Researcher: The target is a probable zinc-binding domain-containing protein from Pseudomonadota, with this sequence: MKQTDRPTTIPADPEQWTEENKQTLSYHFIREYTDKPYKCWRCHAESVFTAQDQKYTYEVKKANIDQQRLLCATCWSESHQIRAALEDCEEQWSAGKPQLQSNKPFLSRWLELLVALEAYVPYKPDTAKKNMLTKLLGNA

The starting minibinder is: GVEGMSREEIIREIERLARALKELSERARREPYRGDHIALSMQARILAILVEQLEEMSDEELKELYRRALYAYRKFANQ

Predicted structure:
Amino acid sequence: MKQTDRPTTIPADPEQWTEENKQTLSYHFIREYTDKPYKCWRCHAESVFTAQDQKYTYEVKKANIDQQRLLCATCWSESHQIRAALEDCEEQWSAGKPQLQSNKPFLSRWLELLVALEAYVPYKPDTAKKNMLTKLLGNA
Amino acid sequence: GVEGMSREEIIREIERLARALKELSERARREPYRGDHIALSMQARILAILVEQLEEMSDEELKELYRRALYAYRKFANQ
């Protein structure tokens, strides 16, 4: 029927954290993980960062303990697709900058990806790059 | 070092770091493109909670808390 019988609080084992995480105030404070309700920043869906997902995230995936979950699974996946595309733009730029400086389709797509990512975070992540691309598009 | 500090000095320094971290967190929220402000806010909140428990901590717990509070402050003040 329902799969809601899972515990909402489970023990933490901070000894499994990265060495960097062990130096934070969280190491001194956290003895257990407790379900953390939140609303997705992008789509506002009611979401829960379950205690089980926290344990897996910090003890197995070795994620930074200070990172907070802002997005539901769907929006998180979308943001990572955008980030992967941005990384590809950076790799192409690094390899072929002289040819790409006047390539309007490439520059426009890169700018569009930067703007699209802004919907997924509570800050503007790369103003300098946006300014550069806007300038190059005006000159190209 | 911590070894040269009395219990009362350590408590005062932890309280100072809590106020400093809170102030850093508030400034970070006002600065555009500070990607670290969420993490900073979390650390500031944790320390504020722990400050309410200082009288119940052993000297060793206070020394550890001080070191971690200082680590958090240095990490975010030098970003």
């Amino acid at each position: 029927m329902k799969q809601t019988d899972r515990p909402t609080t489970i023990p933490a084992d901070p000894e499994q954290w990265t060495e960097e995480n062990k130096q934070t105030l969280s190491y001194h404070f956290i003895r257990e993980y407790t379900d953390k309700p939140y609303k997705c920043w992008r789509c506002h869906a009611e979401s829960v960062f379950t205690a089980q997902d926290q344990k897996y995230t910090y003890e197995v995936k070795k994620a930074n303990i200070d990172q907070q979950r802002l997005l539901c699974a769907t929006c998180w996946s979308e943001s990572h697709q955008i980030r992967a595309a941005l990384e590809d733009c950076e790799e192409q730029w690094s390899a072929g900058k002289p040819q790409l400086q006047s390539n309007k389709p490439f520059l426009s797509r890169w700018l569009e990806l930067l703007v699209a990512l802004e919907a997924y975070v509570p800050y503007k992540p790369d103003t300098a790059k946006k300014n550069m691309l806007t300038k190059l598009l005006g000159n190209a | 070092g911590v070894e040269g500090m009395s219990r009362e000095e350590i408590i005062r320094e932890i309280e100072r770091l809590a106020r400093a971290l809170k102030e850093l967190s508030e400034r970070a929220r006002r600065e555009p493109y500070r990607g670290d402000h969420i993490a900073l806010s979390m650390q500031a909140r944790i320390l504020a909670i722990l400050v309410e428990q200082l009288e119940e901590m052993s000297d060793e717990e206070l020394k550890e808390l001080y070191r971690r509070a200082l680590y958090a402050y240095r990490k975010f003040a030098n970003q």

Modeller: All structures and effects on binding here are computed predictions, not measurements.

Researcher: What do the binder mutations H37T and I49T do together?

Modeller: Predicted affinity is about the same, so the starting design remains the incumbent, the best so far. Both positions are in helix 2. H37 only grazes target Y123, and threonine there makes no lasting contact. At 49, threonine rests against target F29 as isoleucine does, which suggests that a smaller branched side chain can maintain this contact.

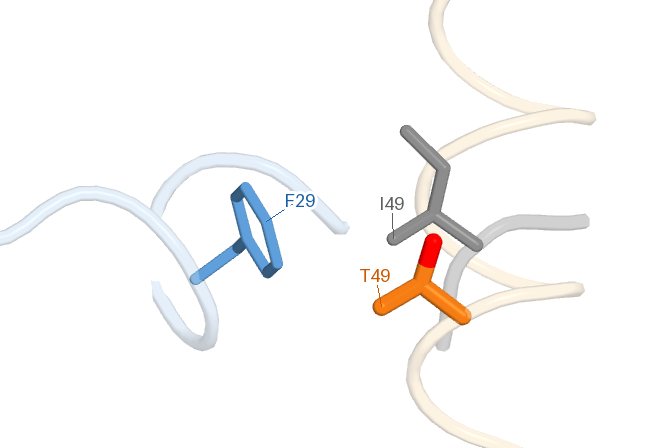
I49T beside target F29, with the old side chain in gray, the new one in orange and the target in blue. Only one of the repeated predictions is pictured each time, with dashes for its possible hydrogen bonds; only those that persist from model to model count as bonds in the text.

Researcher: What about Q43F with Y71Q?

Modeller: The pair lowers predicted affinity and is dropped. In the incumbent, Q43 on helix 2 hydrogen-bonds to the target's S26, D66 and L25 backbone, while Y71 on helix 3 lies against target Q23 and T24. Phenylalanine cannot make those hydrogen bonds, and glutamine lacks tyrosine's broad ring. Either loss could matter, but the variant cannot be placed reliably on the target, so its contacts are unknown.

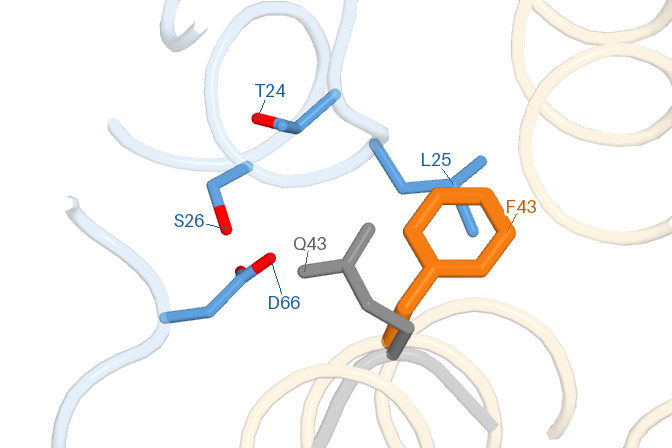
Q43F overlaid on the earlier design's pose, with target T24, L25, S26 and D66.

Researcher: And L50F with Y71I?

Modeller: Predicted affinity is lower, and the incumbent stays. L50, on helix 2, normally meets target F29. This variant enlarges that side chain while removing the ring that covers target Q23 and T24. Its binding position is uncertain, and the pair alone cannot show which mutation is responsible.

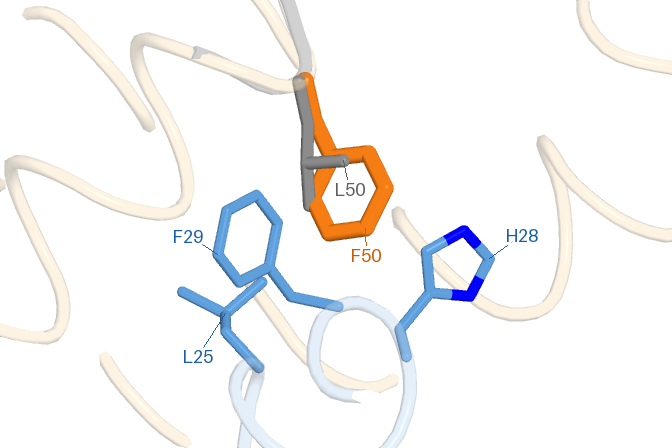
L50F superimposed on the earlier design's pose, near target L25, H28 and F29.

Researcher: What does L50F do by itself?

Modeller: It leaves predicted affinity essentially unchanged and is not kept. Phenylalanine sits against target F29 just as leucine does, so either hydrophobic side chain seems to serve. That points to Y71I, alone or in combination with L50F, as the likely cause of the previous drop.

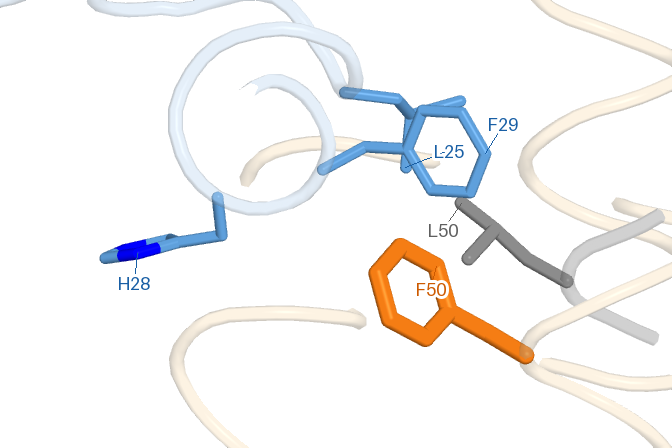
L50F with target L25, H28 and F29.

Researcher: How does E61D fare?

Modeller: There is no clear change in predicted affinity, so glutamate stays. E61, on helix 3, only brushes target H28, and aspartate keeps its charge on a shorter side chain. There may be little to lose here, though the variant's placement is too uncertain to say what aspartate touches.

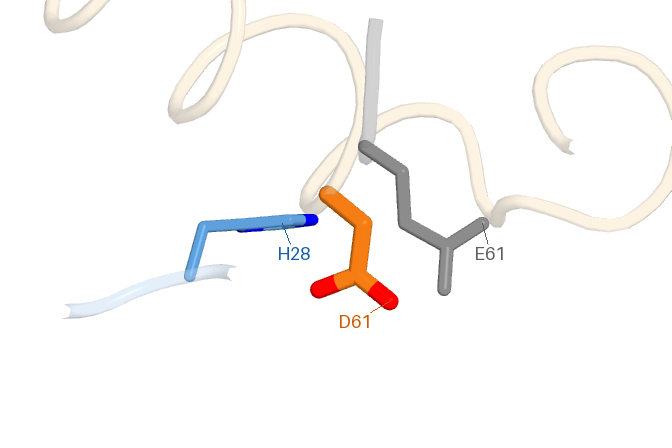
E61D beside target H28.

Researcher: What happens with Y33N?

Modeller: Predicted affinity holds level, and the incumbent stands. This binder loop residue trades a faint contact with target D126 for an equally faint one with target K124. Its ring appears to contribute little.

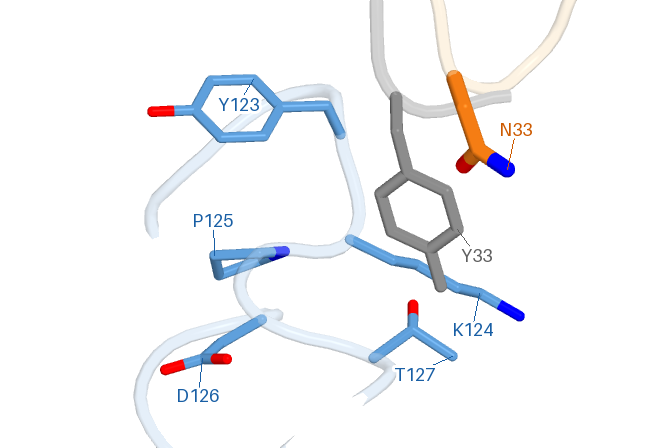
Y33N with the target stretch from Y123 to T127.

Researcher: And I38Y?

Modeller: Predicted affinity is higher, and this variant becomes the incumbent. Isoleucine and tyrosine at this helix 2 position both lean on target Q68, so no new partner explains the gain. A flat ring with a polar hydroxyl may suit glutamine's amide better than a purely aliphatic side chain does.

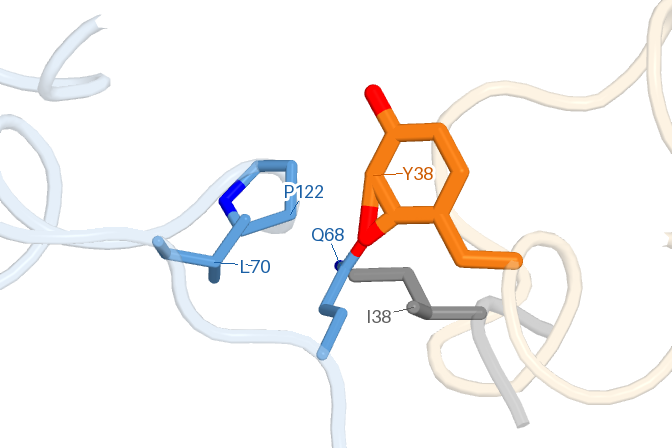
I38Y with target Q68, L70 and P122.

Researcher: What comes of adding A69Y and K75Y?

Modeller: Predicted affinity is much lower, and neither is kept. Both lie on helix 3, where A69 lightly touches target L25 and K75 forms a salt bridge with target D66. Tyrosine could crowd the first site, and it removes the positive charge at the second. With no dependable model of this complex, both explanations remain open.

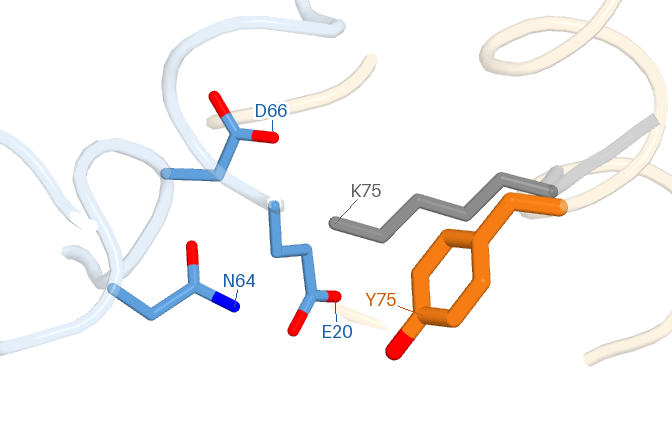
K75Y overlaid on the earlier design's pose, with target E20, N64 and D66.

Researcher: How about L65H with Y71A?

Modeller: This variant also has far lower predicted affinity and is discarded. On the incumbent's helix 3, L65 rests against target H28, and Y71 against target Q23 and T24. Histidine makes the first position more polar, and alanine removes most of the side chain at the second. Lost packing is a plausible cause, but the new arrangement is unresolved and the two effects cannot be separated.

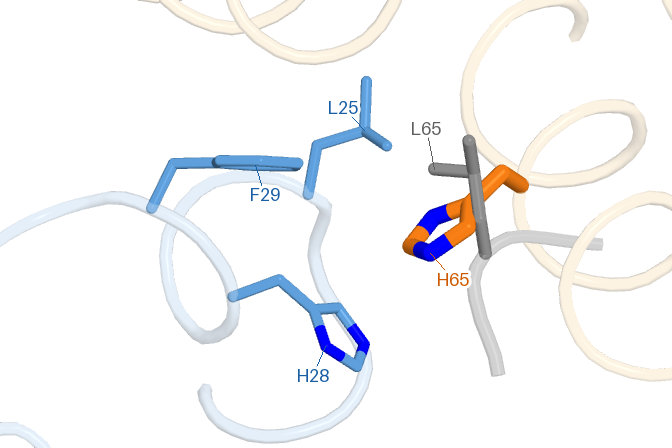
L65H with target L25, H28 and F29.

Researcher: And E64Y with K75Y?

Modeller: Predicted affinity again falls sharply, leaving the incumbent in place. The binder's E64, on helix 3, has no stable target partner, whereas its K75 pairs with target D66. Both variants containing K75Y fare badly, which casts suspicion on the lost charge. Neither isolates that mutation, however, and neither gives a trustworthy binding geometry.

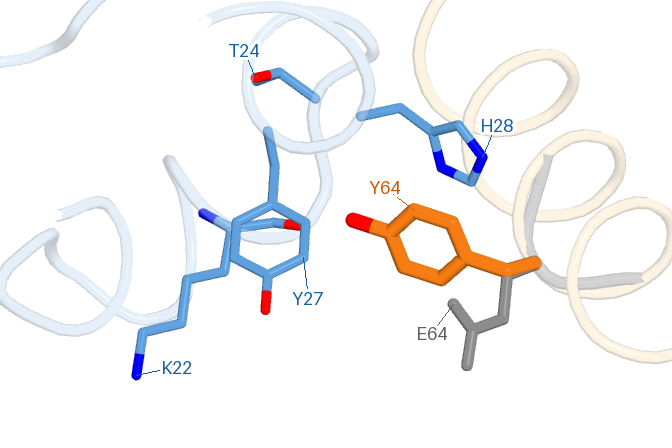
E64Y superimposed on the earlier design's pose, with target K22, T24, Y27 and H28.

Researcher: What does M42K do?

Modeller: It makes predicted affinity much higher and joins I38Y in the incumbent. Methionine at this helix 2 position only skims target K36. Lysine lies along target D66, forms a salt bridge with it and hydrogen-bonds to the backbone of target I65. Its long, positively charged side chain seems well matched to a carboxylate near a backbone carbonyl.

The binder's Y38 also gains contacts with target D66 and Q67, while its K75 loses the salt bridge to D66. Position 42 appears to be the better place from which to pair with that acid.

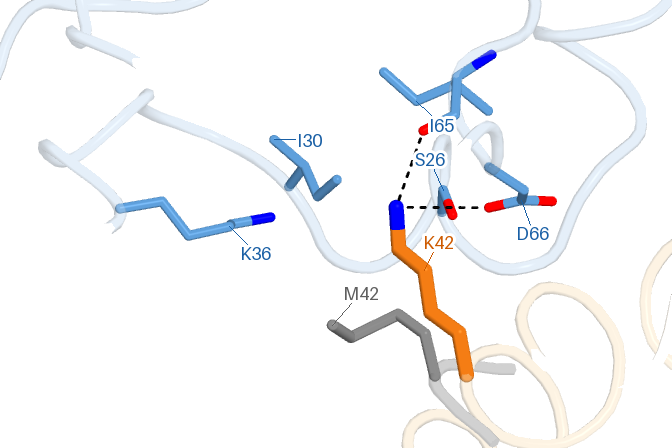
M42K with target S26, I30, K36, I65 and D66.

Researcher: What about E61I with A69S?

Modeller: Predicted affinity is much the same, so neither is carried forward. These helix 3 positions still make only glancing contact, 61 with target H28 and 69 with target L25. The binder's A72 gains contact with L25 as its R68 loses it, an exchange with no evident net benefit.

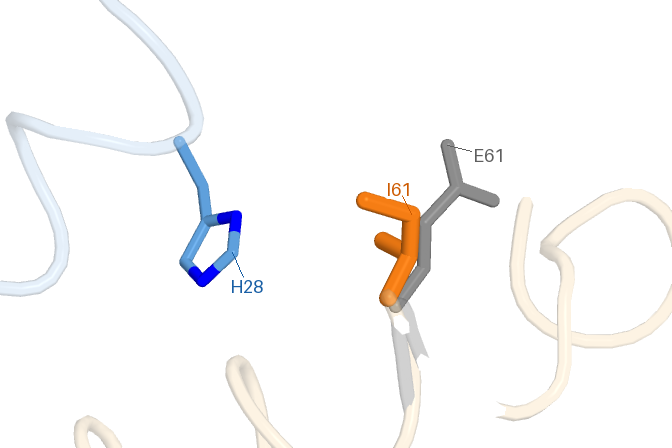
E61I beside target H28.

Researcher: How does A39N turn out?

Modeller: Predicted affinity is far lower, and alanine stays. A39, on helix 2, sits against target D66. Asparagine keeps that contact and even adds a hydrogen bond to the D66 backbone, but the neighbouring binder residue Y38 loses its contacts with target D66 and Q67. The larger side chain probably disturbs a close fit, costing more than the hydrogen bond returns.

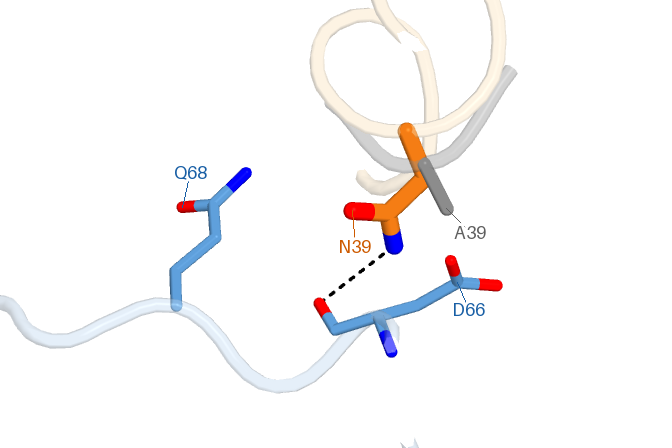
A39N with target D66 and Q68.

Researcher: And E15R with R68S?

Modeller: Together they give higher predicted affinity, and both enter the incumbent. Position 15, on helix 1, has no persistent target contact before or after. On helix 3, R68 stretches across the target's Q23, T24, L25, Y27 and H28 and hydrogen-bonds to its K22 backbone. Serine still touches target L25, but hydrogen-bonds to the target's Q23 backbone and H28, and the binder's A72 now meets L25 too.

A short polar side chain may let helix 3 settle more snugly. That makes R68S the likelier contributor, but no variant separates it from the charge reversal at 15.

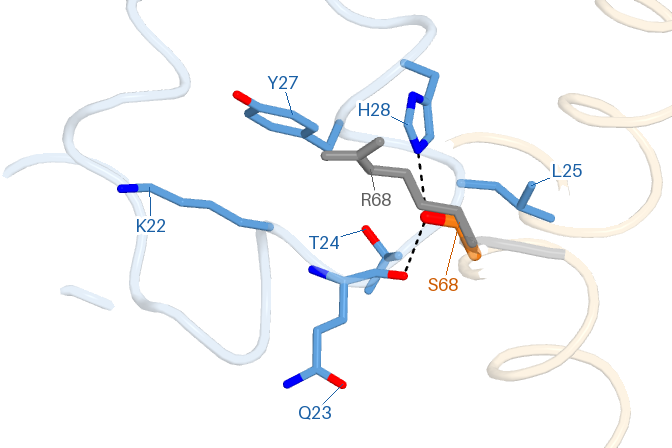
R68S with target K22, Q23, T24, L25, Y27 and H28.

Researcher: What is the effect of S41T?

Modeller: Predicted affinity hardly moves, and serine is retained. Although this position is on helix 2 beside the binder's K42, neither serine nor threonine engages the target consistently, so the extra methyl group presumably has nothing there to meet.

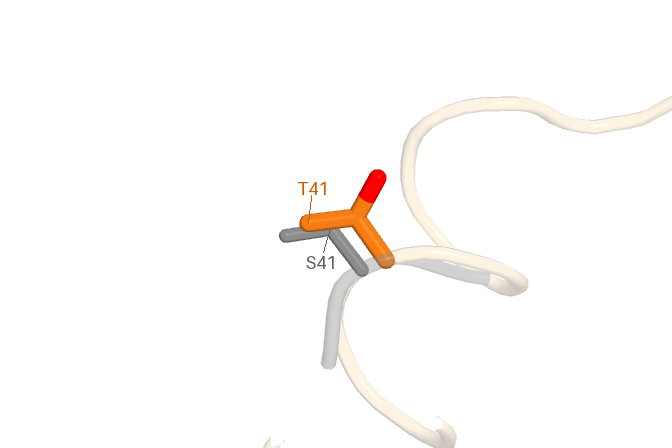
S41T, with no target residue close enough to be drawn.

Researcher: And G35P?

Modeller: The variant is level with the incumbent in predicted affinity and is not adopted. Neither residue at this binder loop position keeps contact with the target. Proline restricts the backbone far more than glycine does, but any stiffening brings no apparent advantage.

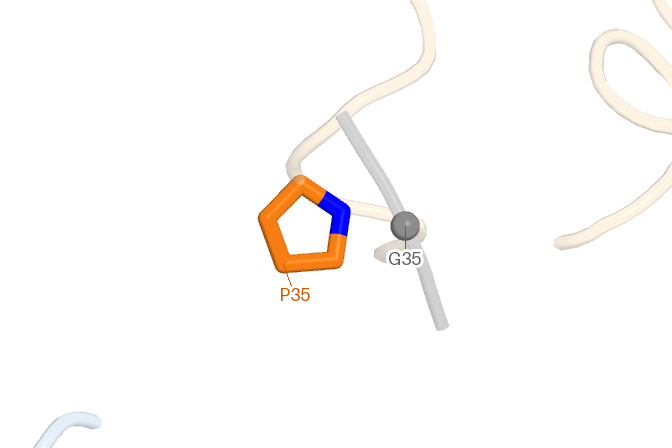
G35P, with the old binder overlaid on the new pose and no target residue near enough to show.

Researcher: What do Y38E and E64A do?

Modeller: They lower predicted affinity, so the incumbent stands. Glutamate at 38 forms a salt bridge with target K36 and still touches target Q68, and the binder's K42 no longer sits close to the like charge of K36. Yet tyrosine's contacts with target D66 and Q67 are gone. Binder position 64 just grazes target H28 either way. The ring's coverage seems worth more than the improved charge pairing, although E64A could share the blame.

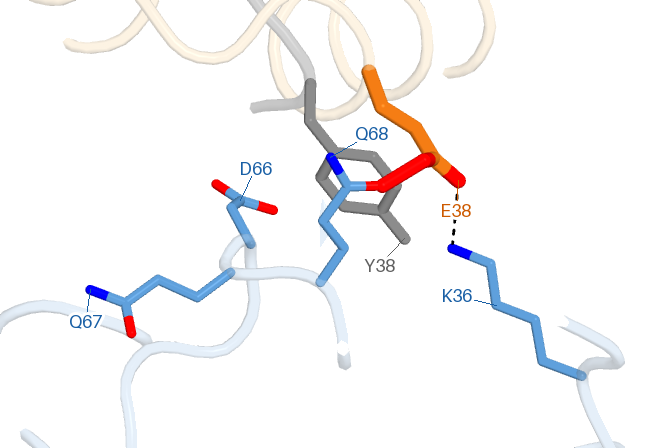
Y38E with target K36, D66, Q67 and Q68.

Researcher: Which design is best overall?

Modeller: The one carrying E15R, I38Y, M42K and R68S. Its predicted affinity is far higher than the starting design's, and its interface is modelled with confidence. Its sequence is: GVEGMSREEIIREIRRLARALKELSERARREPYRGDHYALSKQARILAILVEQLEEMSDEELKELYRSALYAYRKFANQ

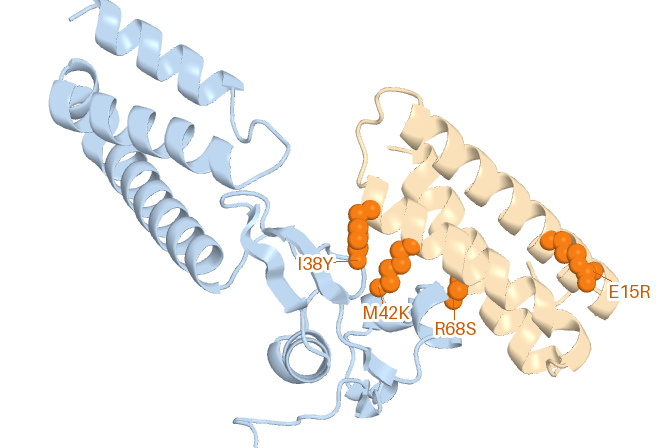
The final complex, with the target in pale blue, the binder in pale orange and the side chains that differ from the start as orange spheres.

Researcher: What does this target want from a binder?

Modeller: The predictions favor a close, complementary fit around target D66. On helix 2, that means tyrosine at 38 to cover target D66 through Q68, a small alanine at 39, and lysine at 42 to pair with D66 and bond to the target's I65 backbone. Glutamine at 43 links this patch to target L25 and S26 through hydrogen bonds.

Further along, the binder's I46, L47, I49 and L50 form a hydrophobic face over target L25 and F29. Threonine at 49 and phenylalanine at 50 appear tolerated, while the case for 46 and 47 rests on contacts alone.

On helix 3, the favored design has leucine at 65 against target H28, serine at 68 bonding to the target's H28 and Q23 backbone, tyrosine at 71 over target Q23 and T24, and alanine at 72 against target L25. These preferences are less certain, since they come from paired mutations or contacts alone.

The predictions argue against asparagine at 39 and, more tentatively, against removing the rings at 38 and 71, the hydrogen bonds at 43 or the leucine at 65, or leaving target D66 without a positive partner. They also disfavor buying a new hydrogen bond or salt bridge at the cost of the packing over target D66 and Q67.